# Reshaping a nanobody against NEDD8

The target is the ubiquitin-like protein NEDD8: MLIKVKTLTGKEIEIDIEPTDKVERIKERVEEKEGIPPQQQRLIYSGKQMNDEKTAADYKIQGGSVLHLVLWAVGLGLYQL

The starting binder is a nanobody: EVQLVESGGGLVQPGGSLRLSCAASGSIDIILDMAWYRQAPGKGRELVAGIRSGGITDYADSVKGRFTISRDNAKNTLYLQMNSLRPEDTAVYYCAFLIYDYRRNTLKAYWGQGTLVTVSS

Computed backbone of the complex, before any changes:
């Protein structure tokens, strides 16, 4: 299923995921497109920061869902892409 | 919309203390992160301290042990207690909130106007 990942600057990327994919795997697909290491990524869905060990199905993510990406730097993750 | 207003800045002697406040008003759904940044003249804006979702706090190395970030969730207010102030702490201090809006499914950073802190004899 295709989902969108949106940054604070409004950049959108599309990734193809399965309901069984862990959030960790979703971050790897973001890395493939943007070159950002998964450990620097914070993914937010429906106002909650997603846990790497949970799956897309655990968050009820569907085709067309929009995830928010915020970069995780040393300190607080208010950095933008 | 959300508005952030900082207060508590001023002139203080080295070794002194100040407490900054940042009050948020408006339509606020979920606050994910709250932080203080500062910008000294001629320099870039830098992170001072932050509170992440789950209550995890982070501090810049230069302020650890001297500054304490805290919040009052009932008032949507963020605080920065600054102790043992040094001349290099002189800057405009900005608060920032990362807020999720359910209605629009948007995540935005909001910034205050800043409050000046001057540490000088």
């Amino acid at each position: 299923m295709l989902i969108k990942v949106k940054t604070l600057t409004g950049k959108e990327i599309e990734i193809d995921i399965e309901p069984t994919d862990k959030v960790e795997r979703i971050k790897e697909r973001v890395e493939e497109k943007e070159g950002i290491p998964p450990q620097q990524q914070r993914l937010i869905y429906s106002g909650k920061q997603m846990n790497d060990e949970k799956t897309a199905a655990d968050y009820k993510i569907q085709g067309g869902s929009v995830l928010h990406l915020v970069l995780w730097a040393v300190g607080l993750g208010l950095y933008q892409l | 919309e959300v508005q952030l207003v900082e207060s508590g800045g001023g002139l203080v002697q080295p070794g002194g203390s100040l407490r900054l406040s940042c009050a948020a008003s408006g339509s606020i759904d979920i606050i994910l992160d709250m932080a203080w940044y500062r910008q000294a003249p001629g320099k870039g804006r830098e992170l001072v301290a932050g509170i992440r979702s789950g209550g995890i706090t982070d501090y810049a190395d230069s302020v650890k042990g001297r500054f304490t970030i805290s919040r009052d969730n009932a008032k949507n207010t963020l605080y920065l207690q600054m102790n043992s102030l040094r001349p290099e702490d002189t800057a405009v201090y900005y608060c920032a909130f990362l807020i999720y809006d359910y209605r629009r499914n948007t995540l935005k950073a909001y910034w205050g106007q800043g409050t000046l802190v001057t540490v000088s004899s």

Numbering runs sequentially along each chain, not by an antibody scheme. The site spans NEDD8's hydrophobic patch (Leu8, Ile44, His68, Val70), the turn at Ser46 and Gly47, nearby Arg42, and the stretch from Trp72 to Leu78. All structures and outcomes here are computed, and only experiments could confirm them.

Each round alters the reference, the best design so far.

## Round 1: p.Ile30Tyr and p.Leu98Phe

Binder Ile30 in CDR1 grazes target Gly47, while Leu98 in CDR3 rests against target Leu8, Val70 and Leu78. What happens when both become aromatic?

Result: The modelled interface deteriorates sharply, and no reliable pose emerges. Crowding is plausible, but either substitution could be responsible.

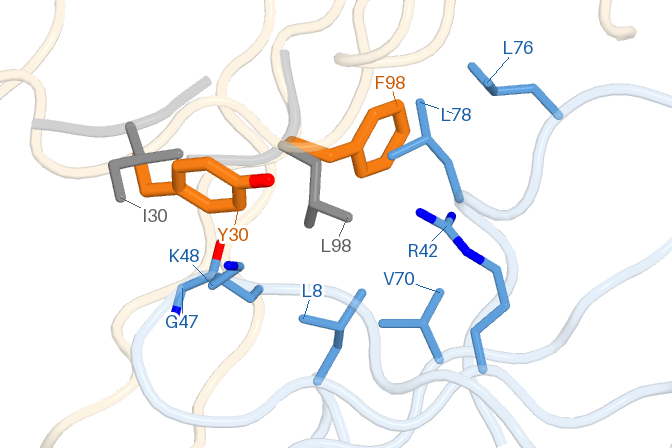
Substitutions p.Ile30Tyr and p.Leu98Phe overlaid on the earlier pose near target Leu8, Gly47 and Val70, with old side chains gray, new ones orange and target residues blue. These views use one predicted model apiece and draw its polar contacts as dashes; the text goes by what most predictions agree on, which may be fewer bonds.

## Round 2: p.Tyr100Asn

In CDR3, Tyr100 lies against target Ser46 and Gly47. How does a small amide compare?

Result: This variant is expected to be a much weaker binder. It cannot be placed confidently, perhaps because the turn needs a broad ring covering it.

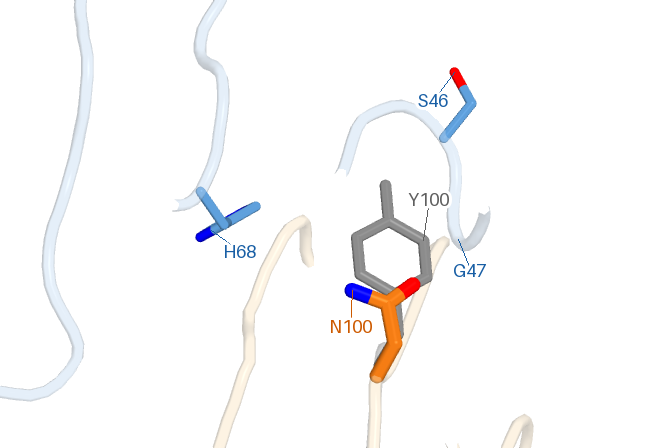
Substitution p.Tyr100Asn beside target Ser46, Gly47 and His68.

## Round 3: p.Asp58Leu

Asp58 in CDR2 just brushes target Leu76. What does a hydrophobic side chain do here?

Result: The modelled interface is essentially unchanged, so the reference stays. Leu58 now packs against target Leu76, and binder Tyr102 against target Ser46, without evident benefit.

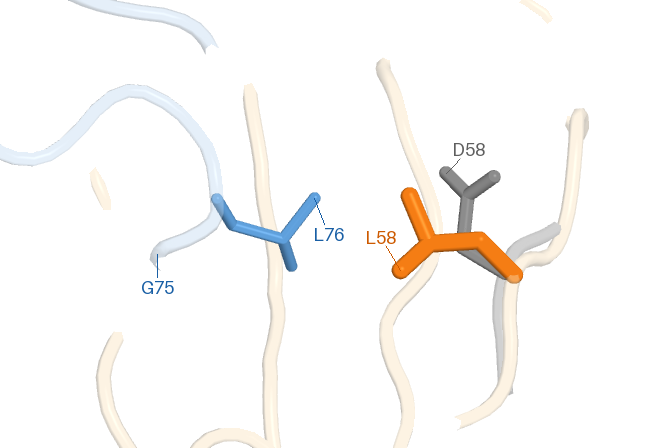
Substitution p.Asp58Leu beside target Gly75 and Leu76.

## Round 4: p.Tyr102Arg and p.Ala109Leu

Within CDR3, Tyr102 skims target Ser46, and Ala109 has no lasting contact. What follows from adding charge at one and bulk at the other?

Result: The modelled interface improves, and both substitutions enter the reference. Leu109 reaches target Leu8 and Tyr79, whereas Arg102 finds no steady partner. Added hydrophobic burial may explain the gain, though neither change is tested alone.

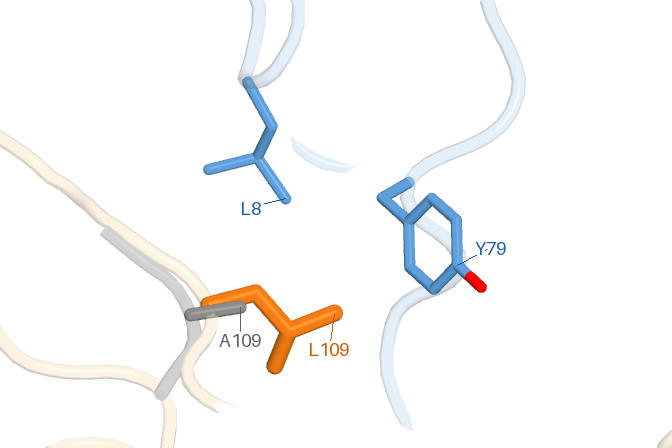
Substitution p.Ala109Leu beside target Leu8 and Tyr79.

## Round 5: p.Tyr100Arg and p.Thr106Asn

Binder Tyr100 covers target Ser46 and Gly47, and Thr106 in CDR3 grazes target His68. How do arginine and asparagine fare?

Result: A far weaker binder is expected, with no dependable pose. Losing the ring is the likely cause given round 2, although Asn106 may contribute.

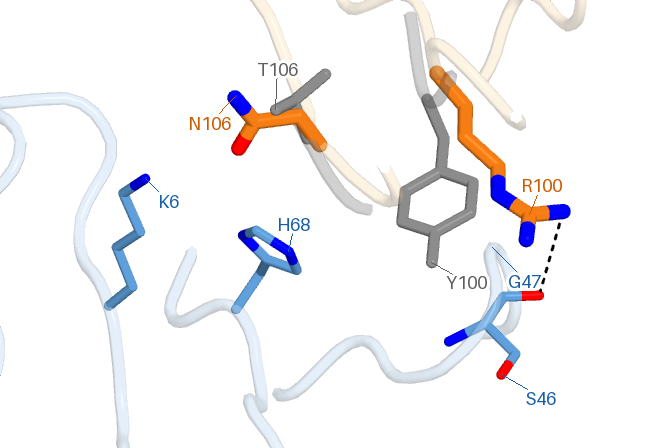
Substitutions p.Tyr100Arg and p.Thr106Asn near target Ser46, Gly47 and His68.

## Round 6: p.Tyr100Leu

Can hydrophobic leucine stand in for binder Tyr100 against target Ser46 and Gly47?

Result: The modelled interface deteriorates greatly. The pose moves, and Leu100 keeps only target Gly47, suggesting that hydrophobicity cannot replace tyrosine's flat shape and reach.

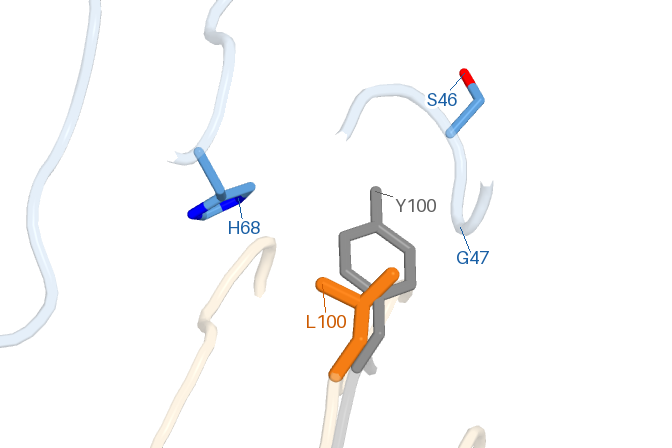
Substitution p.Tyr100Leu beside target Ser46, Gly47 and His68.

## Round 7: p.Leu32Phe and p.Arg52Trp

Leu32 in CDR1 contacts target Ile44, and Arg52 in CDR2 lies against target Trp72. What do aromatic rings do here?

Result: The variant is expected to be a stronger binder and becomes the reference. In a shifted pose, Phe32 spans target Ile44, Gly47, Lys48 and Gln49, Trp52 meets target Trp72 and Ala73, and binder Leu107 gains target Val70. Broader packing probably helps, but the two contributions cannot be separated.

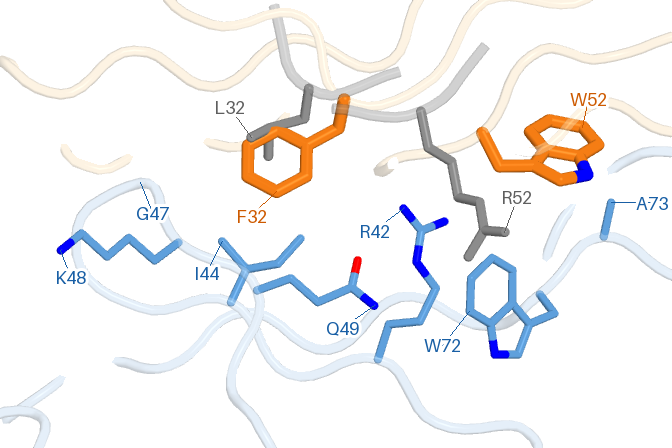
Substitutions p.Leu32Phe and p.Arg52Trp near target Ile44, Gln49, Trp72 and Ala73.

## Round 8: p.Ile30Trp and p.Tyr100Ile

Binder Ile30 hardly reaches target Gly47, which binder Tyr100 covers along with Ser46. What if position 30 gains a ring while position 100 loses one?

Result: The modelled interface deteriorates severely. Trp30 remains peripheral, and Ile100 holds only target Gly47. Binder Arg102 gains that glycine as Phe32 loses it, and binder Leu107 leaves target Val70. The new ring apparently cannot compensate for the missing tyrosine.

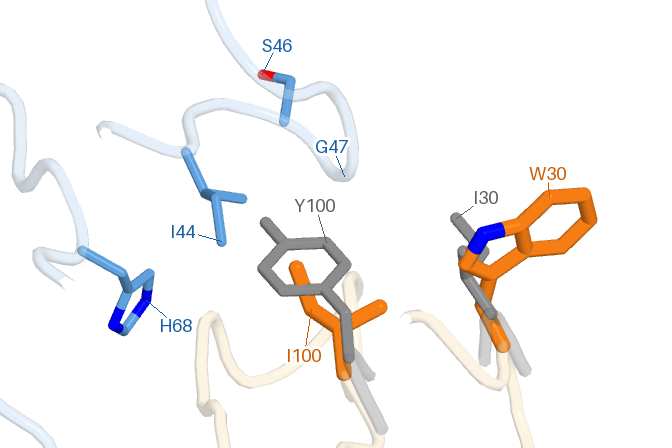
Substitutions p.Ile30Trp and p.Tyr100Ile near target Ile44, Ser46 and Gly47.

## Round 9: p.Ile30His

With binder Ile30 only brushing target Gly47, does a more polar histidine matter?

Result: A weaker binder is expected. His30 makes the same marginal contact, but binder Phe32 loses target Gln49, so position 30 may help arrange CDR1.

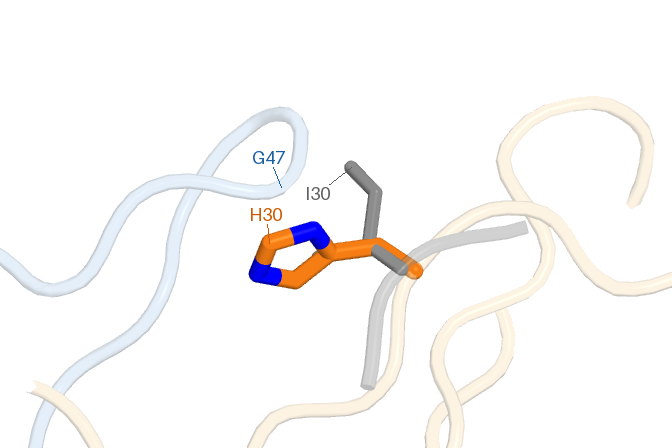
Substitution p.Ile30His beside target Gly47.

## Round 10: p.Leu107Lys

Leu107 in CDR3 sits among target Leu8, His68 and Val70. How does a long, charged lysine compare?

Result: The modelled interface deteriorates drastically, leaving no credible pose. Burying a charge on this hydrophobic patch is probably too costly.

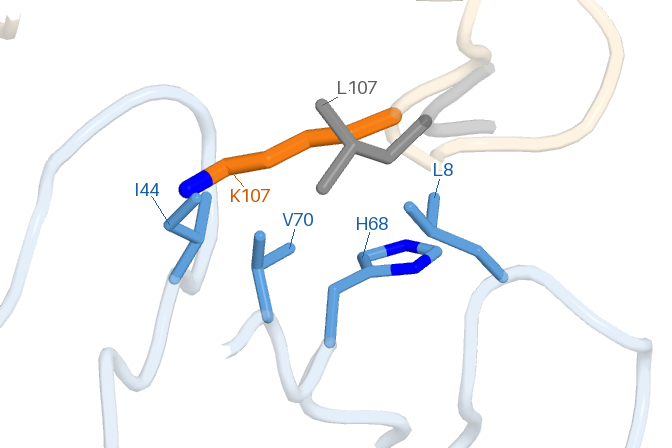
Substitution p.Leu107Lys overlaid on the earlier pose near target Leu8, Ile44, His68 and Val70.

## Round 11: p.Phe32Tyr and p.Leu109Met

Binder Phe32 touches target Ile44 and Gly47 through Gln49, while binder Leu109 now rests on target Leu78. What do a hydroxyl and a flexible thioether bring?

Result: The pair is expected to make a much weaker binder. Tyr32 hydrogen-bonds to the target's Gly47 backbone but loses Lys48 and Gln49. Met109 moves to target Tyr79, and binder Ser53 hydrogen-bonds to target Gln49. The new bonds seemingly do not repay the disturbed packing.

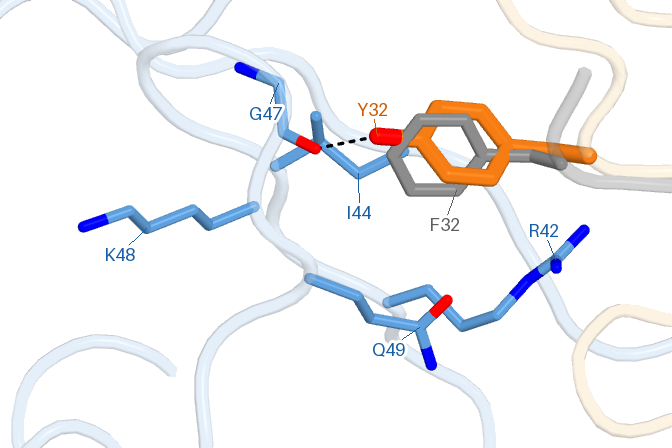
Substitution p.Phe32Tyr near target Ile44, Gly47, Lys48 and Gln49.

## Round 12: p.Ser53Gly and p.Tyr100Arg

Ser53 in CDR2 skims target Arg42 and Gln49, and binder Tyr100 covers the target's turn. How does a more flexible CDR2 combine with arginine at 100?

Result: The modelled interface deteriorates steeply, with no trustworthy pose. This fits the earlier tyrosine losses, though glycine's share is unknown.

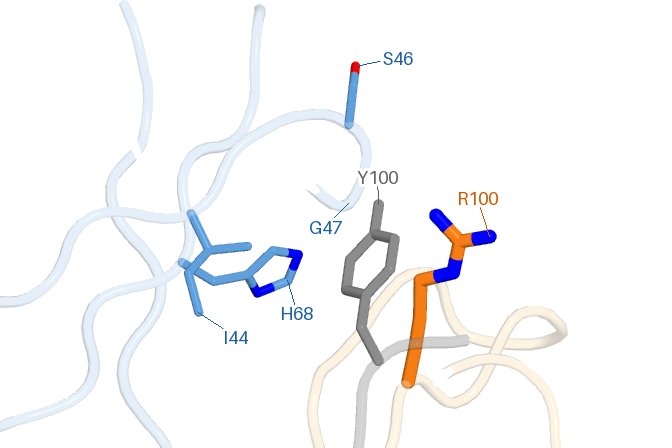
Substitution p.Tyr100Arg near target Ser46, Gly47 and His68.

## Round 13: p.Phe32Ala and p.Asn105Val

Binder Phe32 spans target Ile44 and Gly47 through Gln49, while Asn105 in CDR3 hydrogen-bonds to target His68. What happens with small nonpolar replacements?

Result: A far weaker binder is expected. Ala32 merely grazes target Gly47, and Val105 trades the hydrogen bonding for contact with target Val66. Binder Ser53 bonds to the target's Gln49 backbone, while binder Leu107 loses target Val70. Lost packing and lost bonding may both matter.

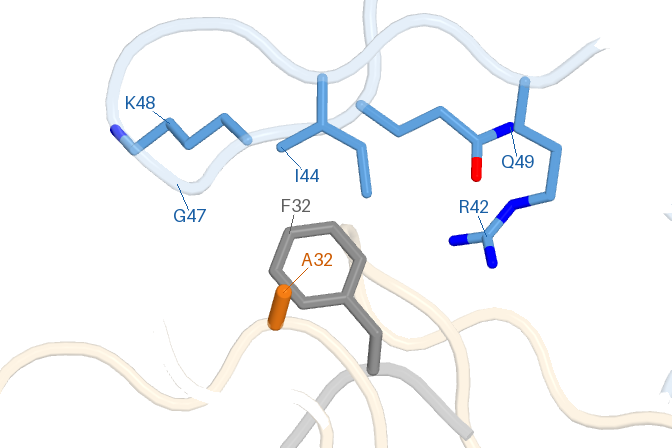
Substitution p.Phe32Ala near target Ile44, Gly47 and Gln49.

## Round 14: p.Asp33Asn

Asp33 in CDR1 forms a salt bridge with target Arg42. What follows when its charge goes but its size stays?

Result: The modelled interface improves greatly, and Asn33 joins the reference. The pose shifts, bringing Asn33 against target Trp72 and framework Leu47 against target Trp72, Gly75 and Leu76. Binder Phe32 and Leu107 give up target Gln49 and Val70, respectively. A neutral amide is easier to bury than a carboxylate, which may permit packing worth more than the salt bridge.

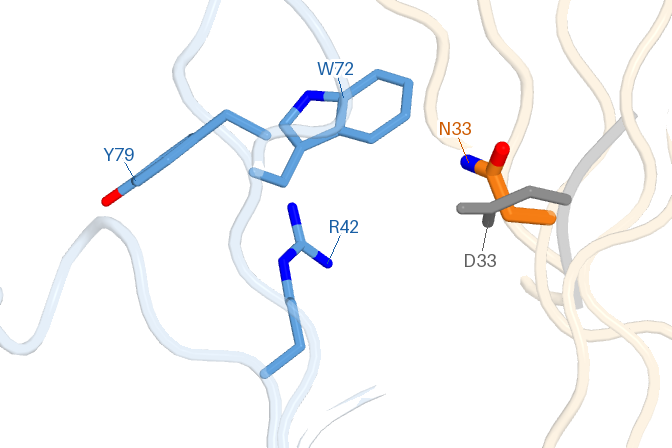
Substitution p.Asp33Asn near target Arg42, Trp72 and Tyr79.

## Round 15: p.Leu98Trp and p.Leu107Thr

Binder Leu98 contacts target Leu8 and Val70, and binder Leu107 now contacts target Leu8, Ile44 and His68. What if the first grows while the second shrinks?

Result: The modelled interface deteriorates heavily, and the pose becomes uncertain. Tryptophan may crowd the patch, threonine may leave it uncovered, or both.

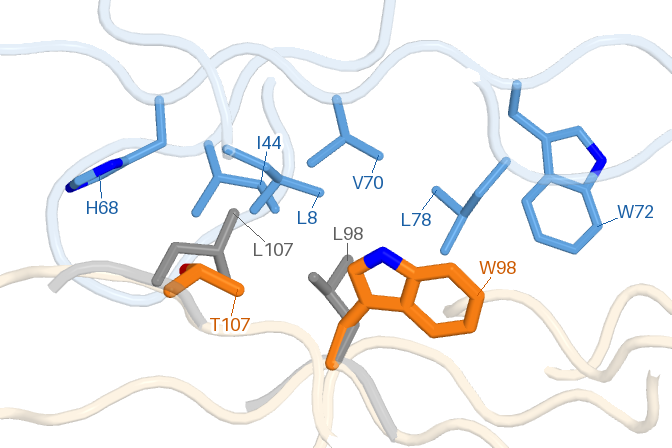
Substitutions p.Leu98Trp and p.Leu107Thr overlaid on the earlier pose near target Leu8, Ile44, His68 and Val70.

## Round 16: p.Leu107Ser

How does serine alone fare in place of binder Leu107, against target Leu8, Ile44 and His68?

Result: It is expected to give a much weaker binder, with no convincing placement. Like lysine, serine probably fails to supply the nonpolar bulk this patch favors.

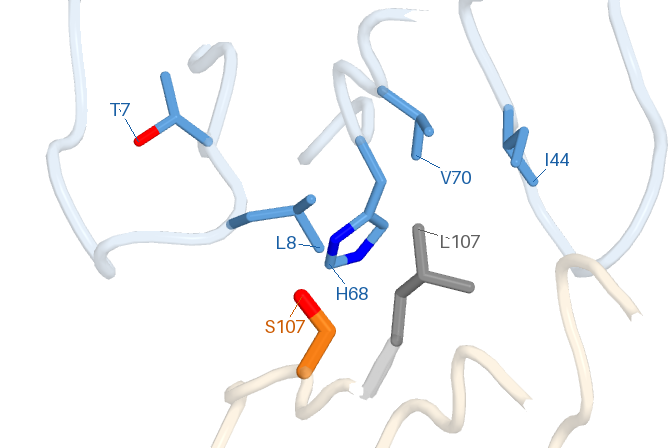
Substitution p.Leu107Ser near target Leu8, Ile44 and His68.

## Round 17: p.Leu98Ala

Binder Leu98 bridges target Leu8 and Val70. What does trimming it to a methyl group do?

Result: The modelled interface deteriorates sharply. Ala98 retains only target Leu8, and binder Asn33, Leu47 and Asp58 each lose an interaction with target Trp72. The leucine therefore seems to support the fit beyond its immediate neighbors.

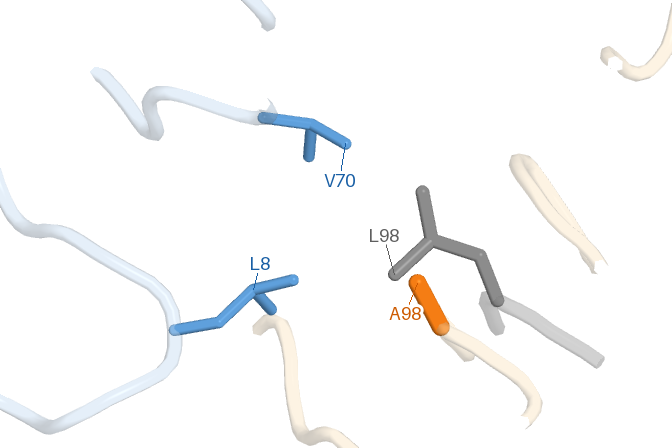
Substitution p.Leu98Ala beside target Leu8 and Val70.

## Round 18: p.Asp101Ser and p.Thr106Asp

In CDR3, Asp101 has no steady partner, and Thr106 brushes target His68. Does moving the negative charge between them matter?

Result: Predicted binding is about the same, and the reference stays. Neither new residue gains a contact. Binder Ile30 loses its packing against target Gly47, while binder Tyr100 loses packing, and Asn105 a hydrogen bond, with target His68. The contacts do not explain why this costs so little.

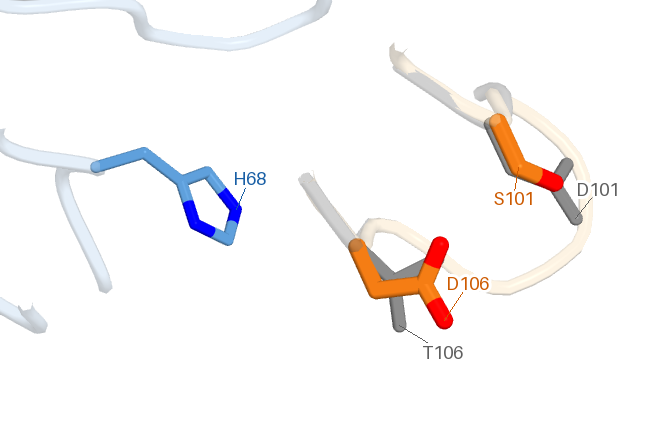
Substitutions p.Asp101Ser and p.Thr106Asp with target His68.

## The final design

The best design comes from round 14: EVQLVESGGGLVQPGGSLRLSCAASGSIDIIFNMAWYRQAPGKGRELVAGIWSGGITDYADSVKGRFTISRDNAKNTLYLQMNSLRPEDTAVYYCAFLIYDRRRNTLKLYWGQGTLVTVSS

It carries p.Leu32Phe, p.Asp33Asn, p.Arg52Trp, p.Tyr102Arg and p.Ala109Leu. Its pose is confidently modelled, and it is expected to be a much stronger binder than the starting nanobody.

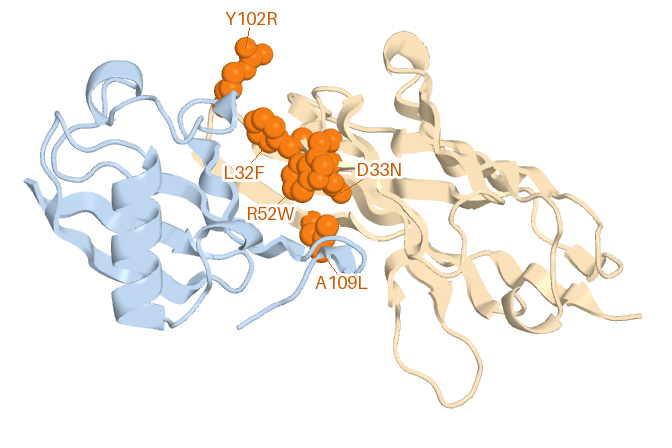
The final complex, with the target pale blue, the binder pale orange and substituted side chains as orange spheres.

## What does NEDD8 want from a binder?

The predictions favor leucines at binder positions 98 and 107, covering target Leu8, Ile44, His68 and Val70. Around the target's Gly47 they favor rings: binder Tyr100 over the turn, and Phe32 reaching from target Ile44 to Lys48. Binder Asn105 adds hydrogen bonding to target His68.

Around target Trp72, the favored binder arrangement is neutral Asn33 alongside Leu47, Trp52 and Asp58, with Leu109 packing on target Leu78 and framework Tyr37 bonding to its backbone. The evidence for positions 32, 52, 105 and 109 comes only from paired substitutions.

The predictions argue against replacing binder Tyr100, putting polar residues at 107, shrinking Leu98 and, less certainly, enlarging it. They also disfavor histidine at 30 and keeping aspartate at 33 for its salt bridge. On this surface, well-fitted packing appears to count for more than an extra polar bond.